# Reviewing a nanobody interface on an oyster carboxypeptidase N subunit 2-like protein

This site mixes tyrosine rings, which offer surface for packing, with acidic and basic groups, which are costly to bury without a partner. A binder must cover the first while accommodating the second. The target is a carboxypeptidase N subunit 2-like protein from Ostreidae, possibly a single domain of it, and the binder is a 123-residue nanobody. All structures here are computed, so every effect on binding is a prediction rather than a measurement.

Target sequence: MMQLVVLLSVVLSVLYSRETDACPDGCSCGNSSECDGTYVDCAYKGLSGVPTNISTDTCHLELGGNQITVIPNGIFDIMVNLQYLYLYTNQITVLPTGIFNTLVNLKYLYFHENKITVLPDGMFDTLVNLQRLILSSNKITTLPDGIFDTLVNLHEL

Starting nanobody: QVQLQESGGGLVQAGSSLRLACAATGSIIHIPLMGWYRQAPGKQRGMVAIIRHFGSTEYADSVKGRFTISRDNAKNTVYLQMNSLKPEDTATYYCHALILPRDSPSGGHEDYWGQGTQVTVSS

This is the structural model for those sequences.
Amino acid sequence: MMQLVVLLSVVLSVLYSRETDACPDGCSCGNSSECDGTYVDCAYKGLSGVPTNISTDTCHLELGGNQITVIPNGIFDIMVNLQYLYLYTNQITVLPTGIFNTLVNLKYLYFHENKITVLPDGMFDTLVNLQRLILSSNKITTLPDGIFDTLVNLHEL
Amino acid sequence: QVQLQESGGGLVQAGSSLRLACAATGSIIHIPLMGWYRQAPGKQRGMVAIIRHFGSTEYADSVKGRFTISRDNAKNTVYLQMNSLKPEDTATYYCHALILPRDSPSGGHEDYWGQGTQVTVSS
Repeated sequence: MMQLVVLLSVVLSVLYSRETDACPDGCSCGNSSECDGTYVDCAYKGLSGVPTNISTDTCHLELGGNQITVIPNGIFDIMVNLQYLYLYTNQITVLPTGIFNTLVNLKYLYFHENKITVLPDGMFDTLVNLQRLILSSNKITTLPDGIFDTLVNLHEL
Repeated sequence: QVQLQESGGGLVQAGSSLRLACAATGSIIHIPLMGWYRQAPGKQRGMVAIIRHFGSTEYADSVKGRFTISRDNAKNTVYLQMNSLKPEDTATYYCHALILPRDSPSGGHEDYWGQGTQVTVSS
């Protein structure tokens, strides 16, 4: 009887910690006023890579102004509530194929001021809710045909 | 045209308080970072405080516990509350912001500076 109560208390503590207390070291986190979920603000923190310990209910992820070079495959796949993804002003050279595919709720995507040379075909195909896309100040010389065709809500490019 | 408009400087006695304000105006998409810098005669411009969009802050050691930075994102305005002022705080104070304007010439964020406001603290 007492052991069951302790086990239940530990399970509830672990589940609650995973949902509400996840925050990358050195970043600022809290409830967003701009979307339903958590903000994670890591702007201008000197990060060399995408941090771990990002809550899965994150709706606003601010990684701008760092020294990120690599975006790991699938790193965003579980963040299905993401509405604002800011990757601007880093040193990213490659966006993995399909990196944004699960982010169907995404409204704003900034990755300007990086070193990207190629956009994979169909990179934005699932982002039907996207309203703003900023990709300027990269090293892209050509755009795939039809790369923006599914972006029916786009207000700013 | 994006501009920073500063206010709130002046001449005060040691131990007094002042509050600086700086509003960013124009067609603005995003302001991830705002801050205050100061430059005394014969010195280089140095960071006083910075604040990020969601409120995380950094301060120079010389002002910790006396100065408080805050921002109002609805007004694109940053404030510096300066308490327990010392003669050593005498300087020209400059607002700074990293701003993504709608019509960015570089296609990215630009550094914007205010014209400066004088704070003079007499002993």

Numbering runs sequentially along each chain, without an antibody scheme. Edits are always to the binder, and each round is compared with the template, the best design so far.

Initially, the binder's CDR1 sets His30 against target Glu62, Tyr86 and Tyr88. CDR2 lays Phe54 on target Tyr39, Asp41 and His60, while Arg52 hydrogen-bonds to the backbone of target Ala43 and Tyr44. CDR3 stretches from target Tyr44 to Glu156.

## The CDR3 flank and the CDR2 patch

Round 1. Changing leucine 100 to arginine seems to diminish predicted affinity. This CDR3 leucine only grazes target Tyr110, His112 and Ile134, whereas arginine hydrogen-bonds to Ser136, and binder Ile29 gains contacts too. The added contacts do not explain the loss, though desolvating a charge here may be costly.

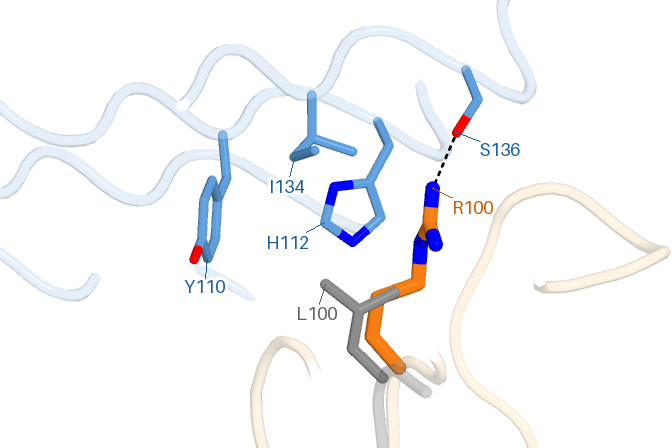
Leucine 100 to arginine beside target Tyr110, His112, Ile134 and Ser136, with the old side chain gray, the new one orange and target residues blue. In every panel, a dashed line is a polar contact in that particular model; only those that persist from model to model count as bonds in the text.

Round 2. With phenylalanine 54 to lysine and leucine 100 to tyrosine, predicted binding suffers greatly. No reliable pose emerges. Replacing the ring that covers target Tyr39 with a flexible charge is a plausible cause, but the bulkier residue 100 could also contribute.

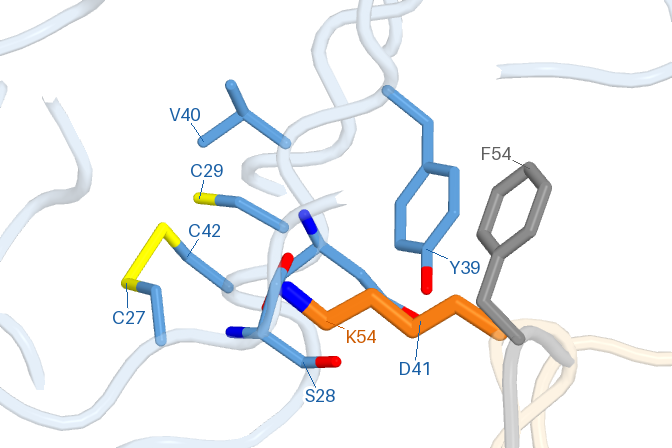
Phenylalanine 54 to lysine, overlaid on the earlier pose, near target Ser28, Tyr39 and Asp41.

Round 3. The predicted affinity conferred by phenylalanine 54 to leucine and leucine 98 to tyrosine exceeds the template's. Leu54 keeps target Tyr39 and Asp41, trades His60 for Ser28 and Cys29, and adds a backbone hydrogen bond to Asp41. Neighboring binder His53 also settles against Tyr39 and Asp41, while Tyr98 in CDR3 packs on target Tyr44 as leucine did. The smaller residue 54 may seat CDR2 better, although neither edit is isolated. Both enter the template.

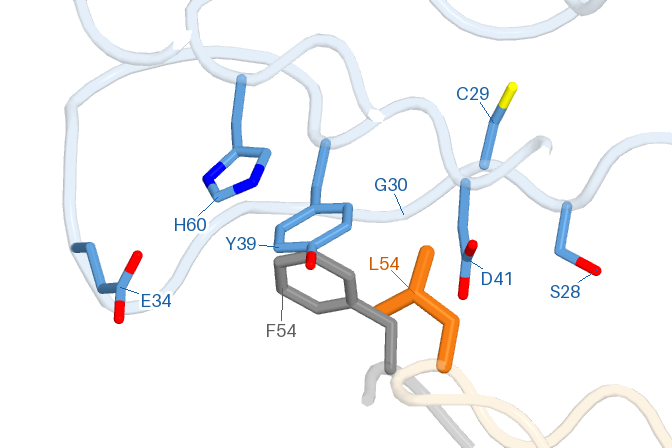
Phenylalanine 54 to leucine among target Ser28, Cys29, Tyr39, Asp41 and His60.

## The Tyr88 surface and the Tyr39 patch

Round 4. The binder with histidine 109 to arginine is expected to bind more avidly than the template. This CDR3 histidine packs on target Tyr88 and hydrogen-bonds to His112. Arginine keeps the packing, bonds to His112 through the backbone, and adds a hydrogen bond to Thr89 and a salt bridge to Glu113. Its reach probably lets it lie along the ring and still pair its charge. The edit carries forward.

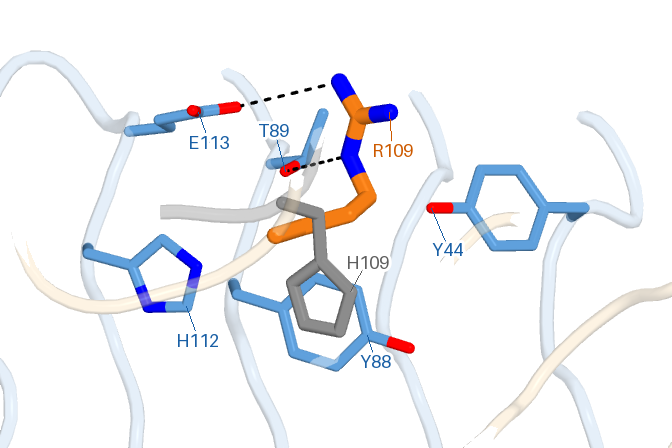
Histidine 109 to arginine beside target Tyr88, Thr89, His112 and Glu113.

Round 5. Once leucine 54 to threonine and glycine 107 to glutamine are introduced, the modeled binder becomes much weaker. The pose shifts, and Thr54 hydrogen-bonds to target Asp41 but lets go of Ser28 and Cys29. In CDR3, Gly107 lightly touched target His112, Ile134 and Ser136, while glutamine finds no stable partner. Lost nonpolar packing or lost glycine flexibility could be responsible.

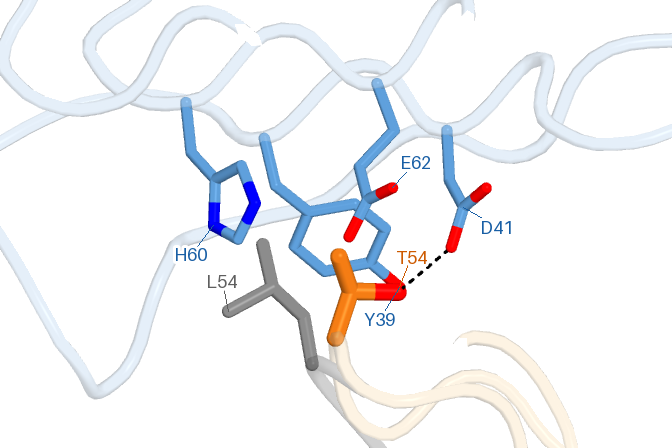
Leucine 54 to threonine near target Tyr39, Asp41 and His60, with the old binder overlaid on the new pose.

Round 6. Changing histidine 53 to arginine and leucine 54 to isoleucine seems to lower predicted affinity. Arg53 forms a salt bridge with target Glu34 but gives up Tyr39. Ile54 packs on target Cys29, Gly30 and Tyr39, and both positions lose their backbone bonds to Asp41. The new charge pair apparently cannot repay the disturbed fit of CDR2.

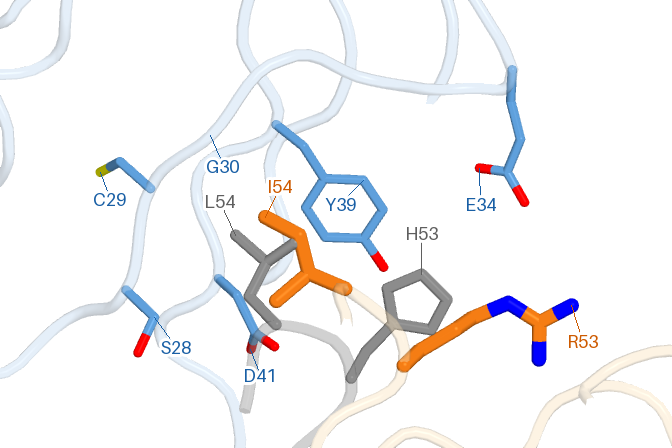
Histidine 53 to arginine and leucine 54 to isoleucine near target Cys29, Glu34, Tyr39 and Asp41.

Round 7. With histidine 30 to tyrosine and arginine 109 to histidine, predicted binding suffers badly. Tyr30 spreads over target Tyr86, Tyr88 and Tyr110 and still bonds to Glu62, but loses the hydrogen bond to Tyr39. His109 reverses round 4, giving up the salt bridge to target Glu113. The pose shifts and binder His53 leaves Tyr39 and Asp41, so the extra aromatic contact may come at CDR2's expense.

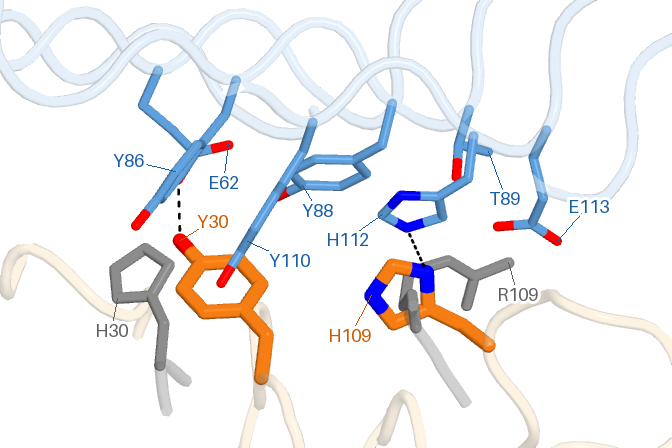
Histidine 30 to tyrosine and arginine 109 to histidine near target Glu62, Tyr86, Tyr88 and Glu113.

Round 8. The computed affinity conferred by tyrosine 98 to valine and arginine 109 to phenylalanine surpasses the template's. Val98 still packs on target Tyr44. Phe109 surrenders the Thr89 bond and Glu113 salt bridge, but covers target Tyr86, Tyr88 and Tyr110 and keeps the backbone bond to His112. Broad ring packing may be worth more here than the charge pair, though valine could share the credit. Both edits join the template.

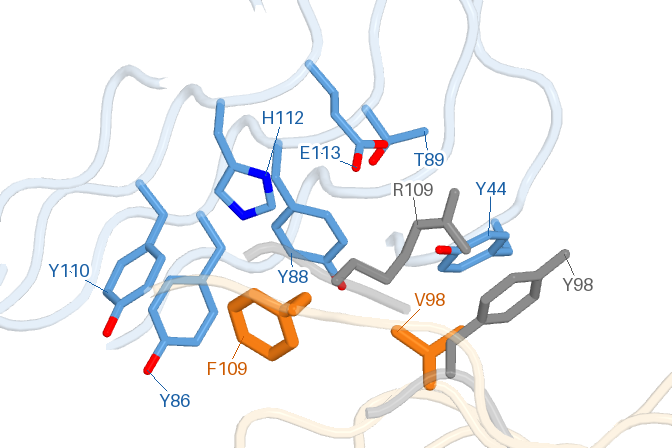
Tyrosine 98 to valine and arginine 109 to phenylalanine with target Tyr44, Tyr86, Tyr88 and Tyr110.

## The Tyr44 loop and the rim

Round 9. The binder with leucine 33 to glutamate and serine 104 to arginine should, by prediction, bind far less avidly than the template. It adopts a different pose. Leu33 in CDR1 packed on target Tyr44, whereas glutamate holds no lasting contact. Residue 104 in CDR3 merely goes from brushing target Glu156 to brushing Glu34. Putting a carboxylate in place of nonpolar packing is the likelier cause.

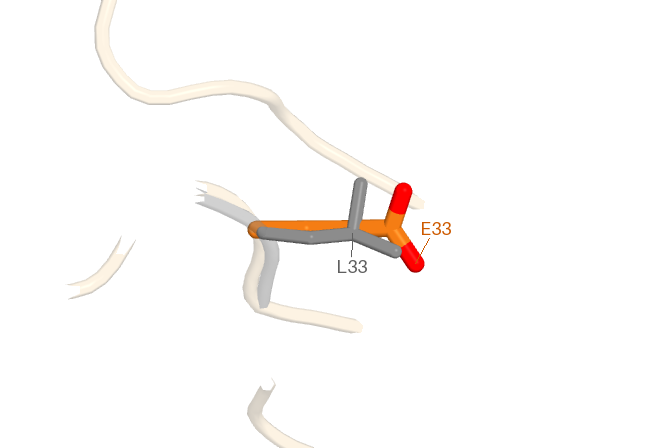
Leucine 33 to glutamate, with the old binder overlaid on the new pose and no target residue close enough to draw.

Round 10. Once proline 32 to glutamate and arginine 52 to leucine are introduced, the binder is predicted to be far weaker. The complex cannot be placed with confidence. Leucine cannot supply arginine's side-chain hydrogen bonds to the target backbone at Ala43 and Tyr44. Glutamate also replaces a rigid CDR1 residue lying near target Glu62, which may repel it.

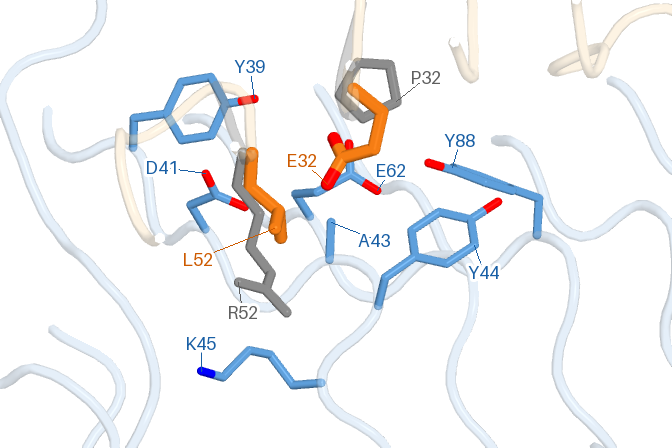
Proline 32 to glutamate and arginine 52 to leucine, overlaid on the earlier pose, near target Ala43, Tyr44, Lys45 and Glu62.

Round 11. Changing glutamate 58 to tyrosine and serine 104 to asparagine seems to cut predicted affinity sharply. Again there is no dependable pose. Glu58 in CDR2 only skims target Tyr44 and Lys45, and Ser104 skims Glu156, so the contacts leave the result unexplained.

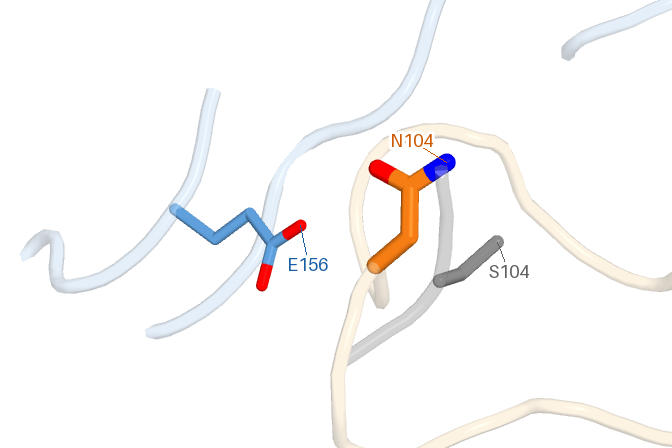
Serine 104 to asparagine, overlaid on the earlier pose, near target Glu156.

Round 12. With histidine 30 to tyrosine and arginine 52 to threonine, modeled binding suffers heavily. Tyr30 again gains ring contacts while losing target Tyr39. Thr52 hydrogen-bonds to target Asp41 instead of the Ala43 and Tyr44 backbone. The pose shifts and binder His53 loses its hold. As in round 7, tyrosine may be too large at position 30, but its effect is not isolated.

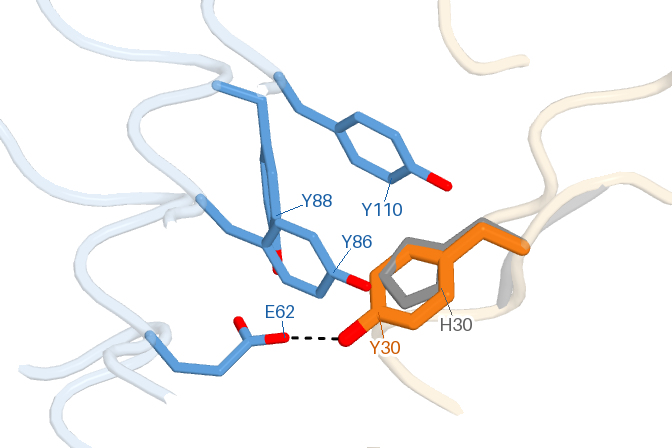
Histidine 30 to tyrosine near target Glu62, Tyr86, Tyr88 and Tyr110, with the old binder overlaid on the new pose.

## Tyr39 and the neighboring tyrosines

Round 13. The predicted affinity conferred by leucine 54 to phenylalanine and valine 98 to lysine trails the template's by a wide margin. Phe54 trades target Ser28 and Cys29 for Glu34 and His60. The pose shifts, and binder His30 and His53 both leave Tyr39. Lys98 still packs on target Tyr44, but may pay for bringing a charge to a spot that suits uncharged residues.

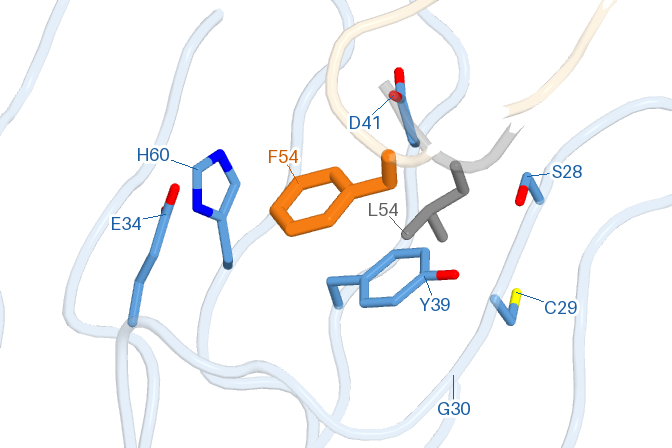
Leucine 54 to phenylalanine near target Ser28, Glu34, Tyr39, Asp41 and His60.

Round 14. The binder with histidine 53 to arginine and phenylalanine 109 to tyrosine is expected to bind much less avidly than the template. Arg53 preserves histidine's contacts this time. Tyr109 packs on target Tyr88 and His112 but loses Tyr86, Tyr110 and the backbone bond, while binder His30 loses Tyr39. The added hydroxyl may keep the ring from seating, although arginine could also contribute.

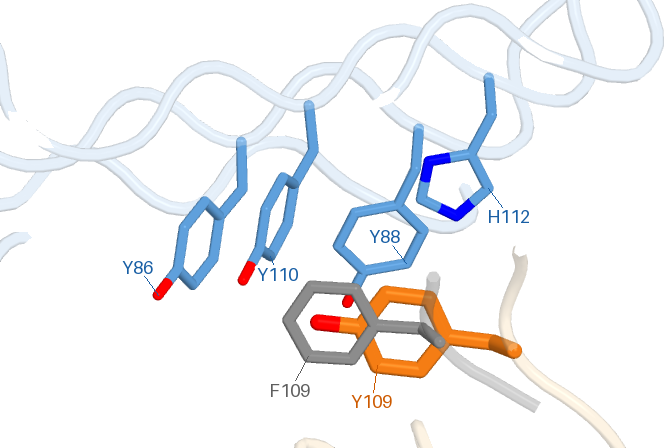
Phenylalanine 109 to tyrosine beside target Tyr86, Tyr88, Tyr110 and His112.

Round 15. Once leucine 54 to phenylalanine and phenylalanine 109 to histidine are introduced, the modeled binder becomes weaker. Both edits restore starting residues. His109 hydrogen-bonds to target His112 and Glu113 but no longer covers Tyr86 or Tyr110. As in round 13, Phe54 loses target Ser28 and Cys29, and binder His30 and His53 leave Tyr39 in a shifted pose, suggesting that the larger ring unseats CDR2.

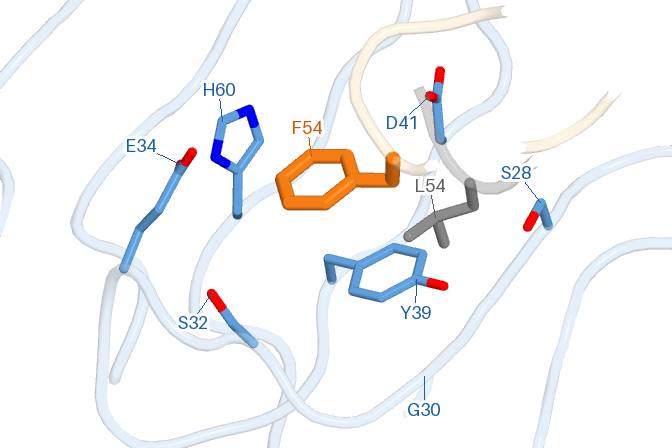
Leucine 54 to phenylalanine near target Ser28, Glu34, Tyr39, Asp41 and His60.

## What this target wants from a binder

The best design comes from round 8 and differs from the start by Leu54, Val98 and Phe109. Its interface is modeled with confidence, and its predicted binding is far better.

Final nanobody: QVQLQESGGGLVQAGSSLRLACAATGSIIHIPLMGWYRQAPGKQRGMVAIIRHLGSTEYADSVKGRFTISRDNAKNTVYLQMNSLKPEDTATYYCHAVILPRDSPSGGFEDYWGQGTQVTVSS

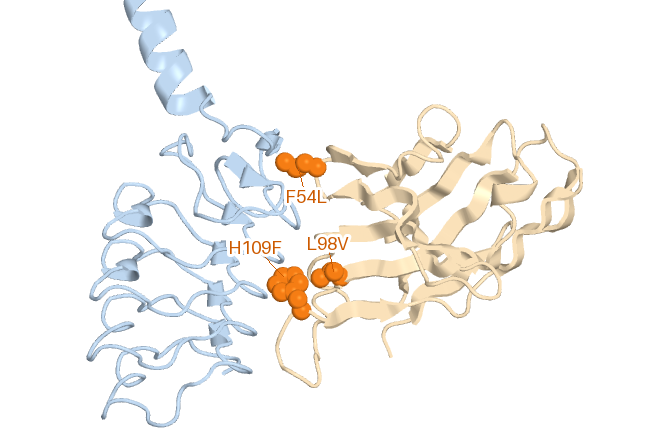
The whole final complex, with the target pale blue, the binder pale orange and side chains that differ from the start as orange spheres.

The predictions favor well-fitted nonpolar contact with the target's tyrosines. They prefer leucine at binder position 54, against target Ser28, Cys29, Tyr39 and Asp41, and phenylalanine at 109, across Tyr86, Tyr88 and Tyr110. Arginine at 109, reaching Glu113, is an alternative and the only gain shown by a lone edit. Uncharged residues suit target Tyr44, as with binder Leu33 and Val98.

They also favor keeping the binder's polar anchors: His30 bonded to target Tyr39 and Glu62, Arg52 to the Ala43 and Tyr44 backbone, and the backbone of His53 and Leu54 to Asp41. Evidence for these is less direct, since it comes from paired edits.

They disfavor arginine at 100 and, more tentatively, charges at 32, 33, 53, 54 and 98, or larger rings at 30 and 54. An added hydrogen bond or salt bridge is a poor guide on its own, especially when the binder loses its hold on target Tyr39.